An arginine, with its long, positively charged side chain, stands out on a helical patch of an amino acid transporter from Hoeflea. This protein is the target, although the sequence used here may represent only one domain of it. The binder is a miniprotein of 63 residues.

Target sequence: MPGQRLAETLHAIANAAPAASGNWWIIGSGALVLSGIDIGEPHDIDLFTDRASALVFLDYWKQPVPPPQPDPHFRSDPFARICIEGLLPIDLLADLHLHENGHWNPVRLESRIAVDWAGATVFVPSLEEQHTLFLRFGRKKDRERAALIGDRLSHRQA

Starting binder sequence: MPEIRIKYKMSAAAHRALTRKELIAVLLRFVRRQGFDPEQGPPVTVEVHLDNGETPEYILEKQ

Co-folded model of the target and the binder:
């Protein structure tokens, strides 16, 4: 059934989350879907948190801490792609930094919106912060996602 | 004199990977979810049961 893997993935995250010490968010295309913007089913779930919480998530799921993998555009420590049967892949993004105009800048989120999806409570940034974050990532697909958010936000204006 | 002791399980690998500050934050969150607040109530001793058989203990108390 469409959406069953999404629901099961969000339940897996929500079930692991009580052990985490810090805040966490779903970001990226998953957050967009959770915010009611129809882009179809996401292909993976981006889970953003701090380093300690990420290590707790990995330990809860019996996953190793992967070695650093350099990327010219983003940096997470740790970064892990978690593939569990029946779930969407989870991209765990701890202490995320983006390379912007010659600098490594941290991702900071000021908003945290609770979303109940099929009985799981998860958290996403506000649409305004999601919009900014997609523009900061800046790939073609990210700019397309930002445009969808921009359309939604201008519909709310008088 | 109430003494509160709580068990927490983690792998030895995770225990090594966390800094002391990070580990204390994890344990504080855990005990608060169990209904205790060491910063406003009695101290809480957390027995951390590792998969290598070791059980280090951490006392959480008001700073």
């Amino acid at each position: 059934m469409p959406g069953q893997r999404l629901a099961e993935t969000l339940h897996a995250i929500a079930n692991a989350a009580p052990a985490a010490s810090g805040n966490w968010w779903i970001i990226g295309s998953g957050a967009l879907v959770l915010s009611g913007i129809d882009i179809g089913e996401p292909h993976d779930i981006d889970l953003f948190t701090d380093r300690a919480s990420a290590l707790v998530f990995l330990d809860y799921w019996k996953q190793p801490v992967p070695p650093p993998q350099p990327d010219p555009h983003f940096r997470s420590d740790p970064f892990a792609r978690i593939c569990i049967e029946g779930l969407l892949p989870i991209d765990l993004l701890a202490d995320l930094h983006l390379h912007e105009n010659g600098h490594w800048n941290p991702v900071r989120l000021e908003s945290r919106i609770a979303v109940d999806w099929a009985g799981a409570t998860v958290f996403v940034p506000s649409l305004e912060e999601q919009h900014t974050l997609f523009l900061r990532f800046g790939r073609k697909k990210d700019r397309e996602r930002a445009a969808l958010i921009g359309d939604r936000l201008s519909h709310r204006q008088a | 004199m109430p003494e509160i002791r709580i068990k927490y399980k983690m792998s030895a690998a995770a225990h090594r990977a966390l800094t002391r500050k990070e580990l204390i934050a994890v344990l504080l969150r855990f005990v608060r979810r169990q209904g205790f607040d060491p910063e406003q109530g009695p101290p809480v001793t957390v027995e951390v049961h590792l998969d290598n058989g070791e059980t280090p203990e951490y006392i959480l108390e008001k700073q």

The arginine is Arg51. The helical part of the target site also includes Pro18, Ala19, Ala52, Leu55, Val56, Leu58 and the acidic Asp59, while loops supply Ala20, Ser21, Lys62 and Val65. All structures and binding outcomes described here come from computation, not from experiment.

Each mutant carries one replacement in the binder and is compared with the parent sequence, meaning the best design up to that point.

## Mutant 1: Ser11

Replacing serine 11 with histidine makes predicted affinity fall sharply. Ser11 lies in a binder loop and hydrogen-bonds to the target's Asp59 through both backbone and side chain. With histidine, the binder has no reliable modelled position on the target. The imidazole ring may be too bulky to preserve such a close approach.

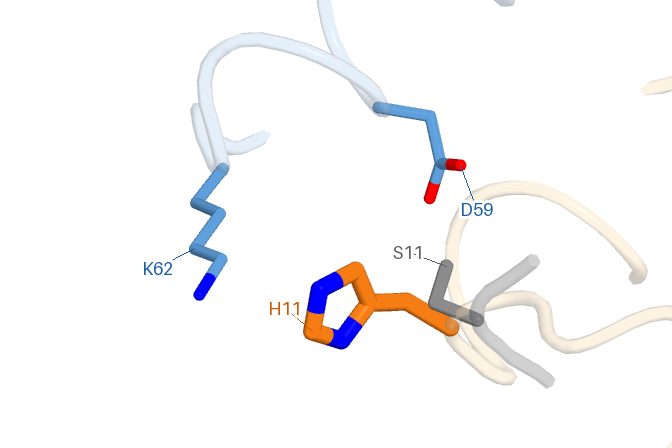
Serine 11 to histidine near the target's Asp59 and Lys62, with the old side chain gray, the new one orange and target residues blue. The close-ups each come from a single predicted structure, whose polar contacts are dashed; the text counts only contacts that most of the models share.

## Mutant 2: Glu22

With glutamate 22 changed to aspartate, predicted binding is greatly reduced. Glu22, on the binder's second helix, forms a salt bridge with the target's Arg51 and rests against its Ala52. The mutant cannot be placed with confidence. Aspartate keeps the charge but is one methylene shorter, which suggests that reach matters.

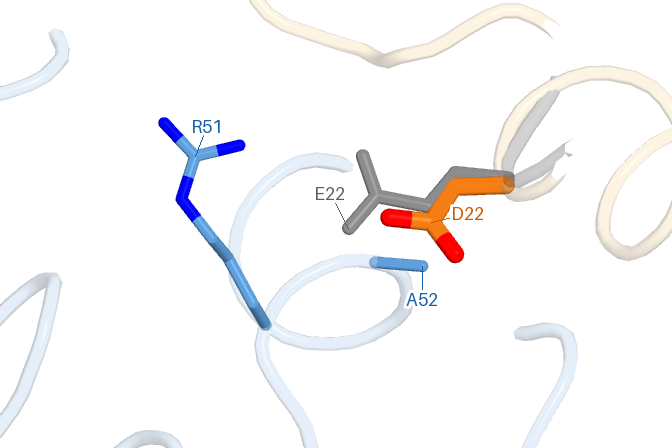
Glutamate 22 to aspartate, with the target's Arg51 and Ala52.

## Mutant 3: Tyr8

The replacement of tyrosine 8 by valine causes a large decrease in predicted affinity. Tyr8, on the binder's first strand, only grazes the target's Ala19 and Val56, yet the mutant has no dependable binding geometry. Such light contacts do not explain the loss. The large side chain may help to support the binder's own fold.

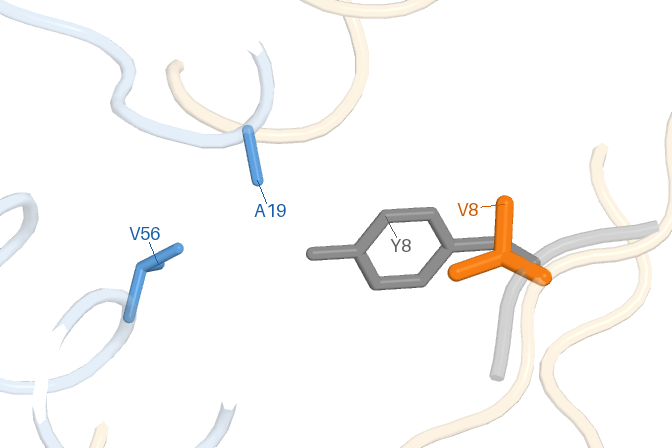
Tyrosine 8 to valine, overlaid on the parent's pose near the target's Ala19 and Val56.

## Mutant 4: Ser11

Predicted affinity drops steeply when serine 11 becomes aspartate. The serine's hydrogen bonds to the target's Asp59 give way to an uncertain docking arrangement. Aspartate is much smaller than histidine, but it exchanges a hydrogen-bond donor for a negative charge, which probably repels the target's carboxylate.

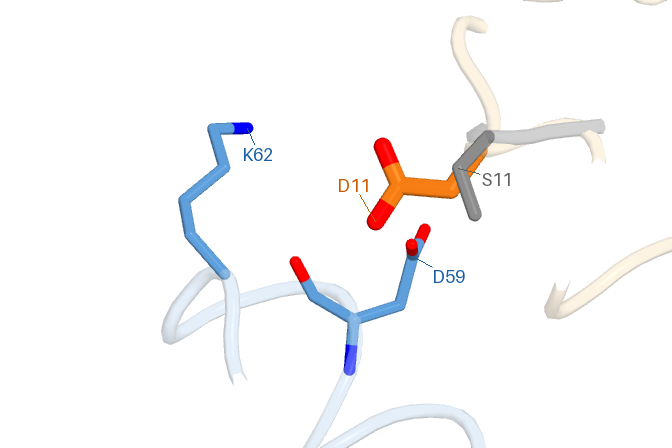
Serine 11 to aspartate, overlaid on the parent's pose beside the target's Asp59 and Lys62.

## Mutant 5: Glu22

Changing glutamate 22 to isoleucine greatly reduces predicted binding. A hydrocarbon side chain could in principle lie against the target's Ala52, but it cannot form the salt bridge with Arg51. No convincing complex emerges, suggesting that nonpolar contact is a poor substitute for the charge pair.

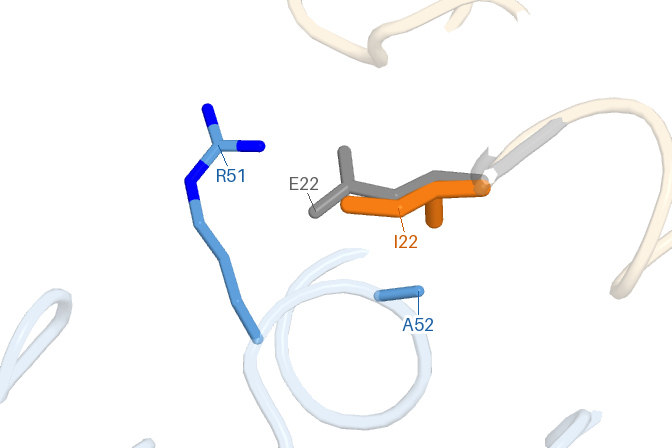
Glutamate 22 to isoleucine, superimposed on the parent's pose with the target's Arg51 and Ala52.

## Mutant 6: Glu22

When glutamate 22 is replaced by glutamine, predicted affinity falls a long way. Glutamine has nearly the same length and shape and could still hydrogen-bond to the target's Arg51, but it is neutral, and the binder's placement becomes uncertain. Read alongside the aspartate mutant, this suggests that the position needs charge and length together.

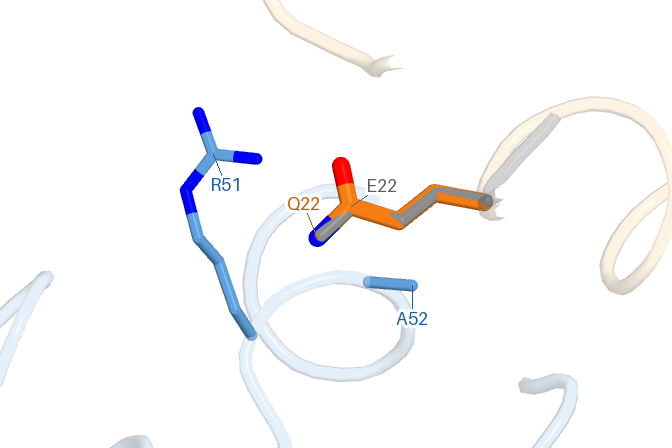
Glutamate 22 to glutamine, shown in the parent's pose beside the target's Arg51 and Ala52.

## Mutant 7: Glu22

The change from glutamate 22 to valine brings a steep decrease in predicted affinity. Short and uncharged, valine offers the target's Arg51 no partner, and the complex is again poorly defined. Its branched side chain is also less favorable in a helix, which may add to the cost.

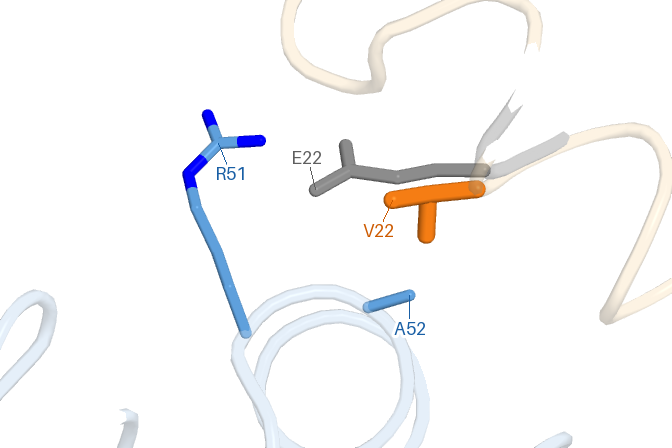
Glutamate 22 to valine, overlaid on the parent's pose near the target's Arg51 and Ala52.

## Mutant 8: Tyr8

Predicted binding is much reduced by changing tyrosine 8 to phenylalanine. The ring that brushes the target's Ala19 and Val56 is retained and only the hydroxyl is removed, yet the mutant finds no reliable docking position. Ring bulk alone therefore seems insufficient, although the target contacts reveal no role for the hydroxyl.

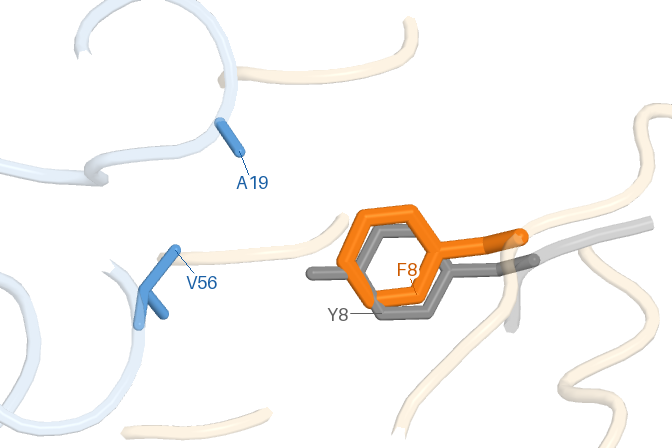
Tyrosine 8 to phenylalanine, with the target's Ala19 and Val56.

## Mutant 9: Arg29

Replacing arginine 29 with phenylalanine makes predicted affinity rise. Arg29, on the binder's second helix, hydrogen-bonds to the backbone of the target's Ala20 and lies against Ala20 and Ser21. Phenylalanine gives up that bond but keeps contact with both residues and extends it to Ala19.

These small target residues plausibly suit a flat, nonpolar ring, which can cover them without the cost of stripping water from a charged group. This mutant becomes the parent sequence.

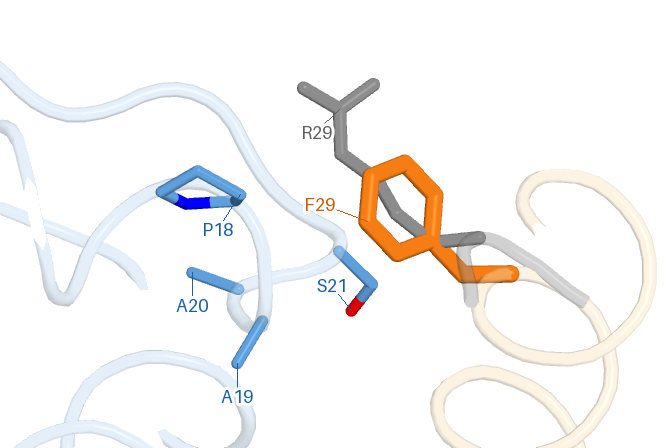
Arginine 29 to phenylalanine beside the target's Pro18, Ala19, Ala20 and Ser21.

## Mutant 10: Tyr8

Tyrosine 8 to phenylalanine, now in the presence of Phe29, lowers predicted affinity sharply. In this parent the tyrosine makes only glancing contact with the target's Val56, and phenylalanine makes no persistent contact with the target. The penalty in both backgrounds suggests that the hydroxyl matters, perhaps within the binder itself.

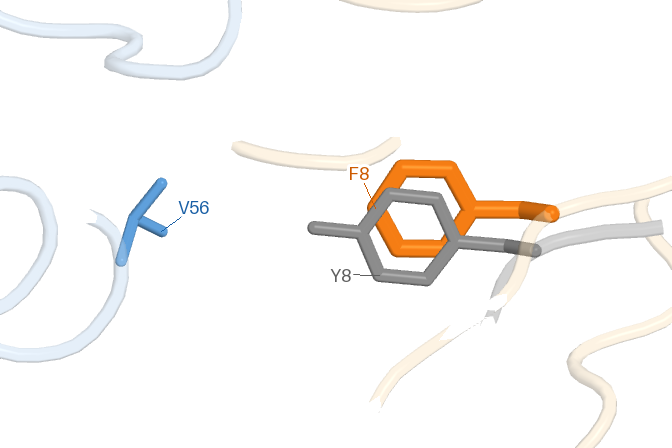
Tyrosine 8 to phenylalanine near the target's Val56.

## Mutant 11: Pro42

With proline 42 changed to glycine, predicted binding is reduced. Neither residue makes lasting contact with the target from this binder loop, so the contacts offer no explanation. Proline restricts the backbone whereas glycine frees it, and a looser loop might hold the binder's shape less well.

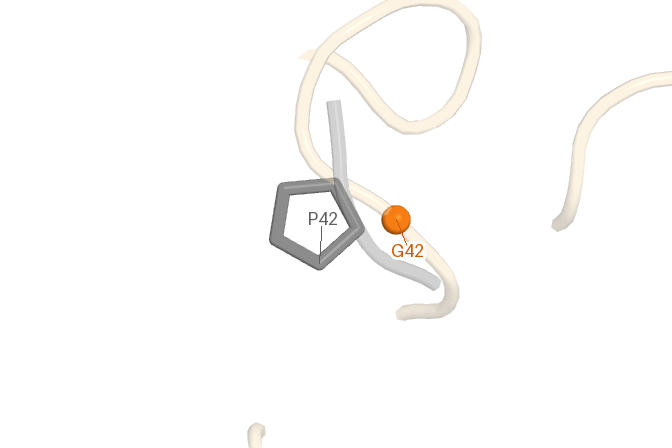
Proline 42 to glycine, with no target residue close enough to be drawn.

## Mutant 12: Glu22

Changing glutamate 22 to aspartate in the Phe29 parent produces a large fall in predicted affinity. The parent retains the salt bridge to the target's Arg51 and the contact with Ala52, whereas the mutant has no well-defined placement. The ring at position 29 apparently cannot compensate for a shorter acid.

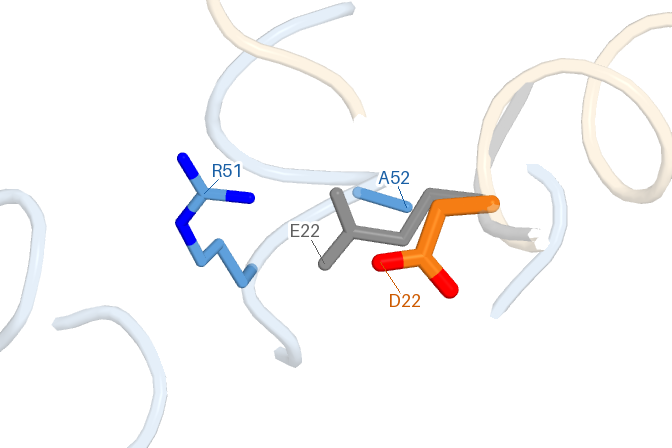
Glutamate 22 to aspartate, superimposed on the parent's pose with the target's Arg51 and Ala52.

## Mutant 13: Glu3

Predicted affinity decreases when glutamate 3 is replaced by lysine. The position lies in a loop near the binder's amino terminus and has no sustained contact with the target before or after. Reversing the charge could alter electrostatics within the binder or at long range, but the cause remains unclear.

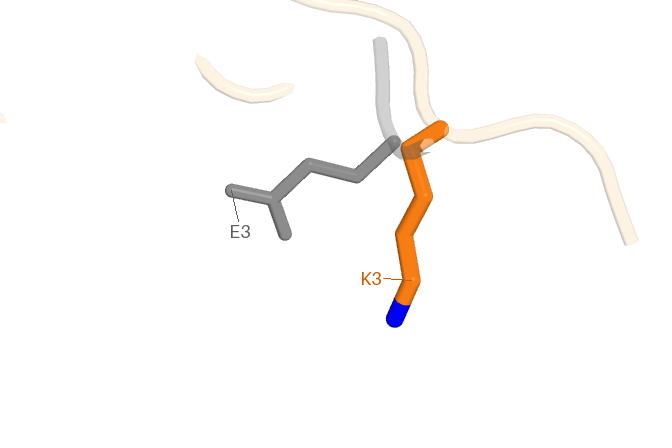
Glutamate 3 to lysine, with no target residue near enough to appear.

## Mutant 14: Ser11

When serine 11 becomes threonine, predicted binding is improved. Threonine preserves the backbone and side-chain hydrogen bonds to the target's Asp59 and adds close packing with Asp59 and Lys62. Elsewhere, the binder's Ala17 gains contact with the target's Val65.

Unlike histidine or aspartate, threonine keeps a small, neutral hydroxyl side chain, and its extra methyl group probably fills spare room. Thr11 joins Phe29 in the parent sequence.

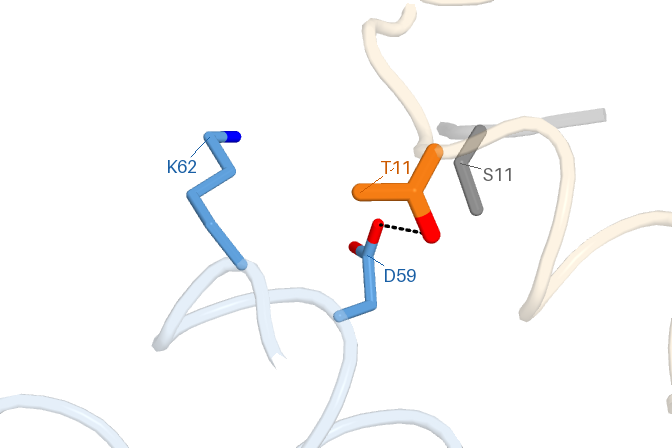
Serine 11 to threonine beside the target's Asp59 and Lys62.

## Mutant 15: Glu22

Replacing glutamate 22 with threonine leaves predicted binding greatly reduced. In place of the parent's salt bridge to the target's Arg51 and contact with Ala52, there is no trustworthy arrangement of the two chains. Threonine is polar, but it lacks both the charge and the reach that seem necessary here.

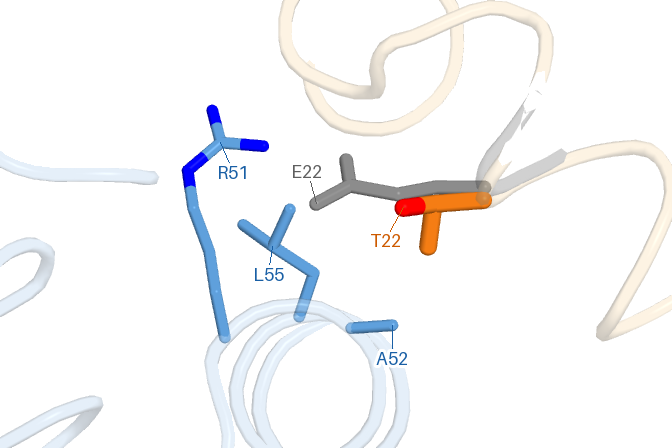
Glutamate 22 to threonine, overlaid on the parent's pose with the target's Arg51, Ala52 and Leu55.

## Mutant 16: Met10

Predicted affinity falls steeply with the change from methionine 10 to isoleucine. Met10, on the binder's first strand, makes marginal contact with the target's Asp59, while isoleucine sits more fully against it. Added contact is thus no guarantee of a better design. The branched side chain might disturb the binder's packing or the neighboring Thr11, but the contacts do not settle this.

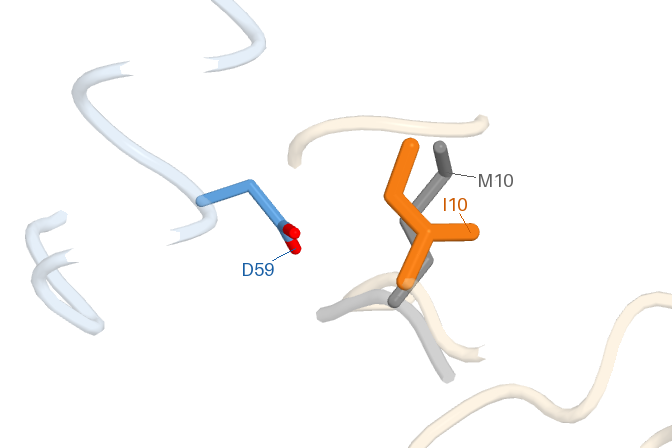
Methionine 10 to isoleucine next to the target's Asp59.

## Mutant 17: Glu22

Glutamine replaces glutamate 22 in the parent carrying Thr11 and Phe29, and predicted affinity decreases sharply. Without the charge that pairs with the target's Arg51, the binder again cannot be positioned reliably. The gains on other parts of the site do not appear to make the salt bridge dispensable.

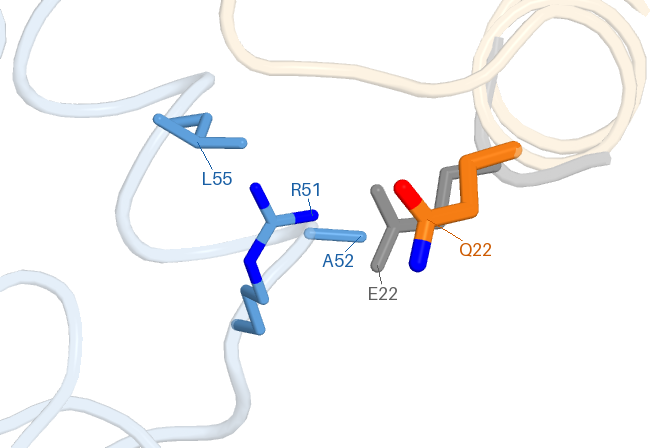
Glutamate 22 to glutamine, shown in the parent's pose near the target's Arg51, Ala52 and Leu55.

## Mutant 18: Ala14

Changing alanine 14 to valine increases predicted affinity. From the binder's first helix, Ala14 touches only the target's Asp59, whereas valine also reaches Leu55 and Leu58. The binder's Leu18 loses its contact with the target's Ala52, but burying more nonpolar surface against the leucines probably outweighs this. Val14 is retained.

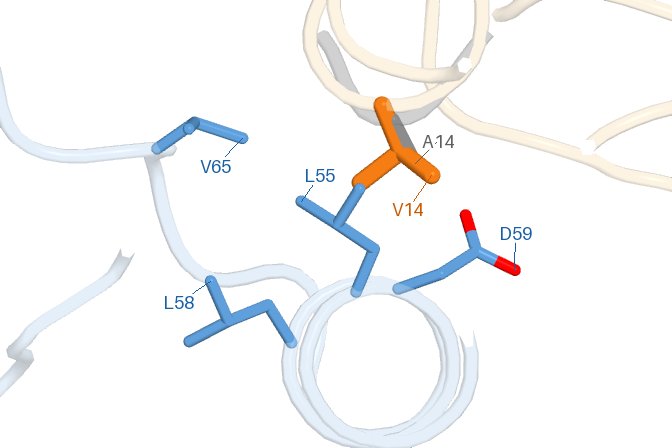
Alanine 14 to valine among the target's Leu55, Leu58, Asp59 and Val65.

## The resulting design

The best design overall combines serine 11 to threonine, alanine 14 to valine and arginine 29 to phenylalanine. Its predicted binding is greatly improved over that of the starting sequence, and its interface is modelled with confidence.

Final binder sequence: MPEIRIKYKMTAAVHRALTRKELIAVLLFFVRRQGFDPEQGPPVTVEVHLDNGETPEYILEKQ

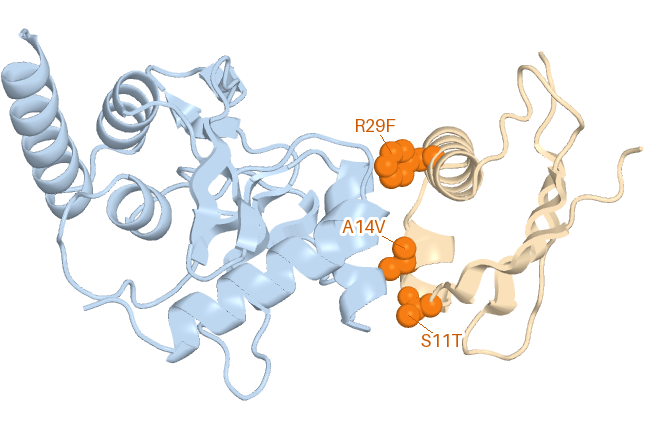
The final complex, with the target pale blue, the binder pale orange and the side chains that differ from the start as orange spheres.

## What the target favors

The predictions favor glutamate at binder position 22, opposite the target's Arg51. Shorter or neutral alternatives all carry large penalties. At position 11 they favor a small hydroxyl-bearing residue, preferably threonine, over a bulky ring or an acid. In the final model, Thr11 keeps its backbone hydrogen bond to the target's Asp59 and its contact with Lys62, although the side-chain bond is no longer evident.

Around these polar contacts, the favored side chains are nonpolar: valine at binder position 14 against the target's Leu55, Leu58 and Asp59, and phenylalanine at position 29 over the target's Ala19, Ala20 and Ser21.

Other binder residues complete the modelled interface, though no mutant tests them. Ala17 hydrogen-bonds through its backbone to the target's Arg51 and touches Leu55 and Val65. The binder's Leu18 and Val26 meet the target's Leu55 and Val56, respectively, and its Arg33 rests on the target's Pro18 and hydrogen-bonds to that residue's backbone.

Finally, the predictions favor keeping the binder's Tyr8 and Met10 and, less strongly, Glu3 and Pro42. Having little or no contact with the target does not make a residue safe to replace.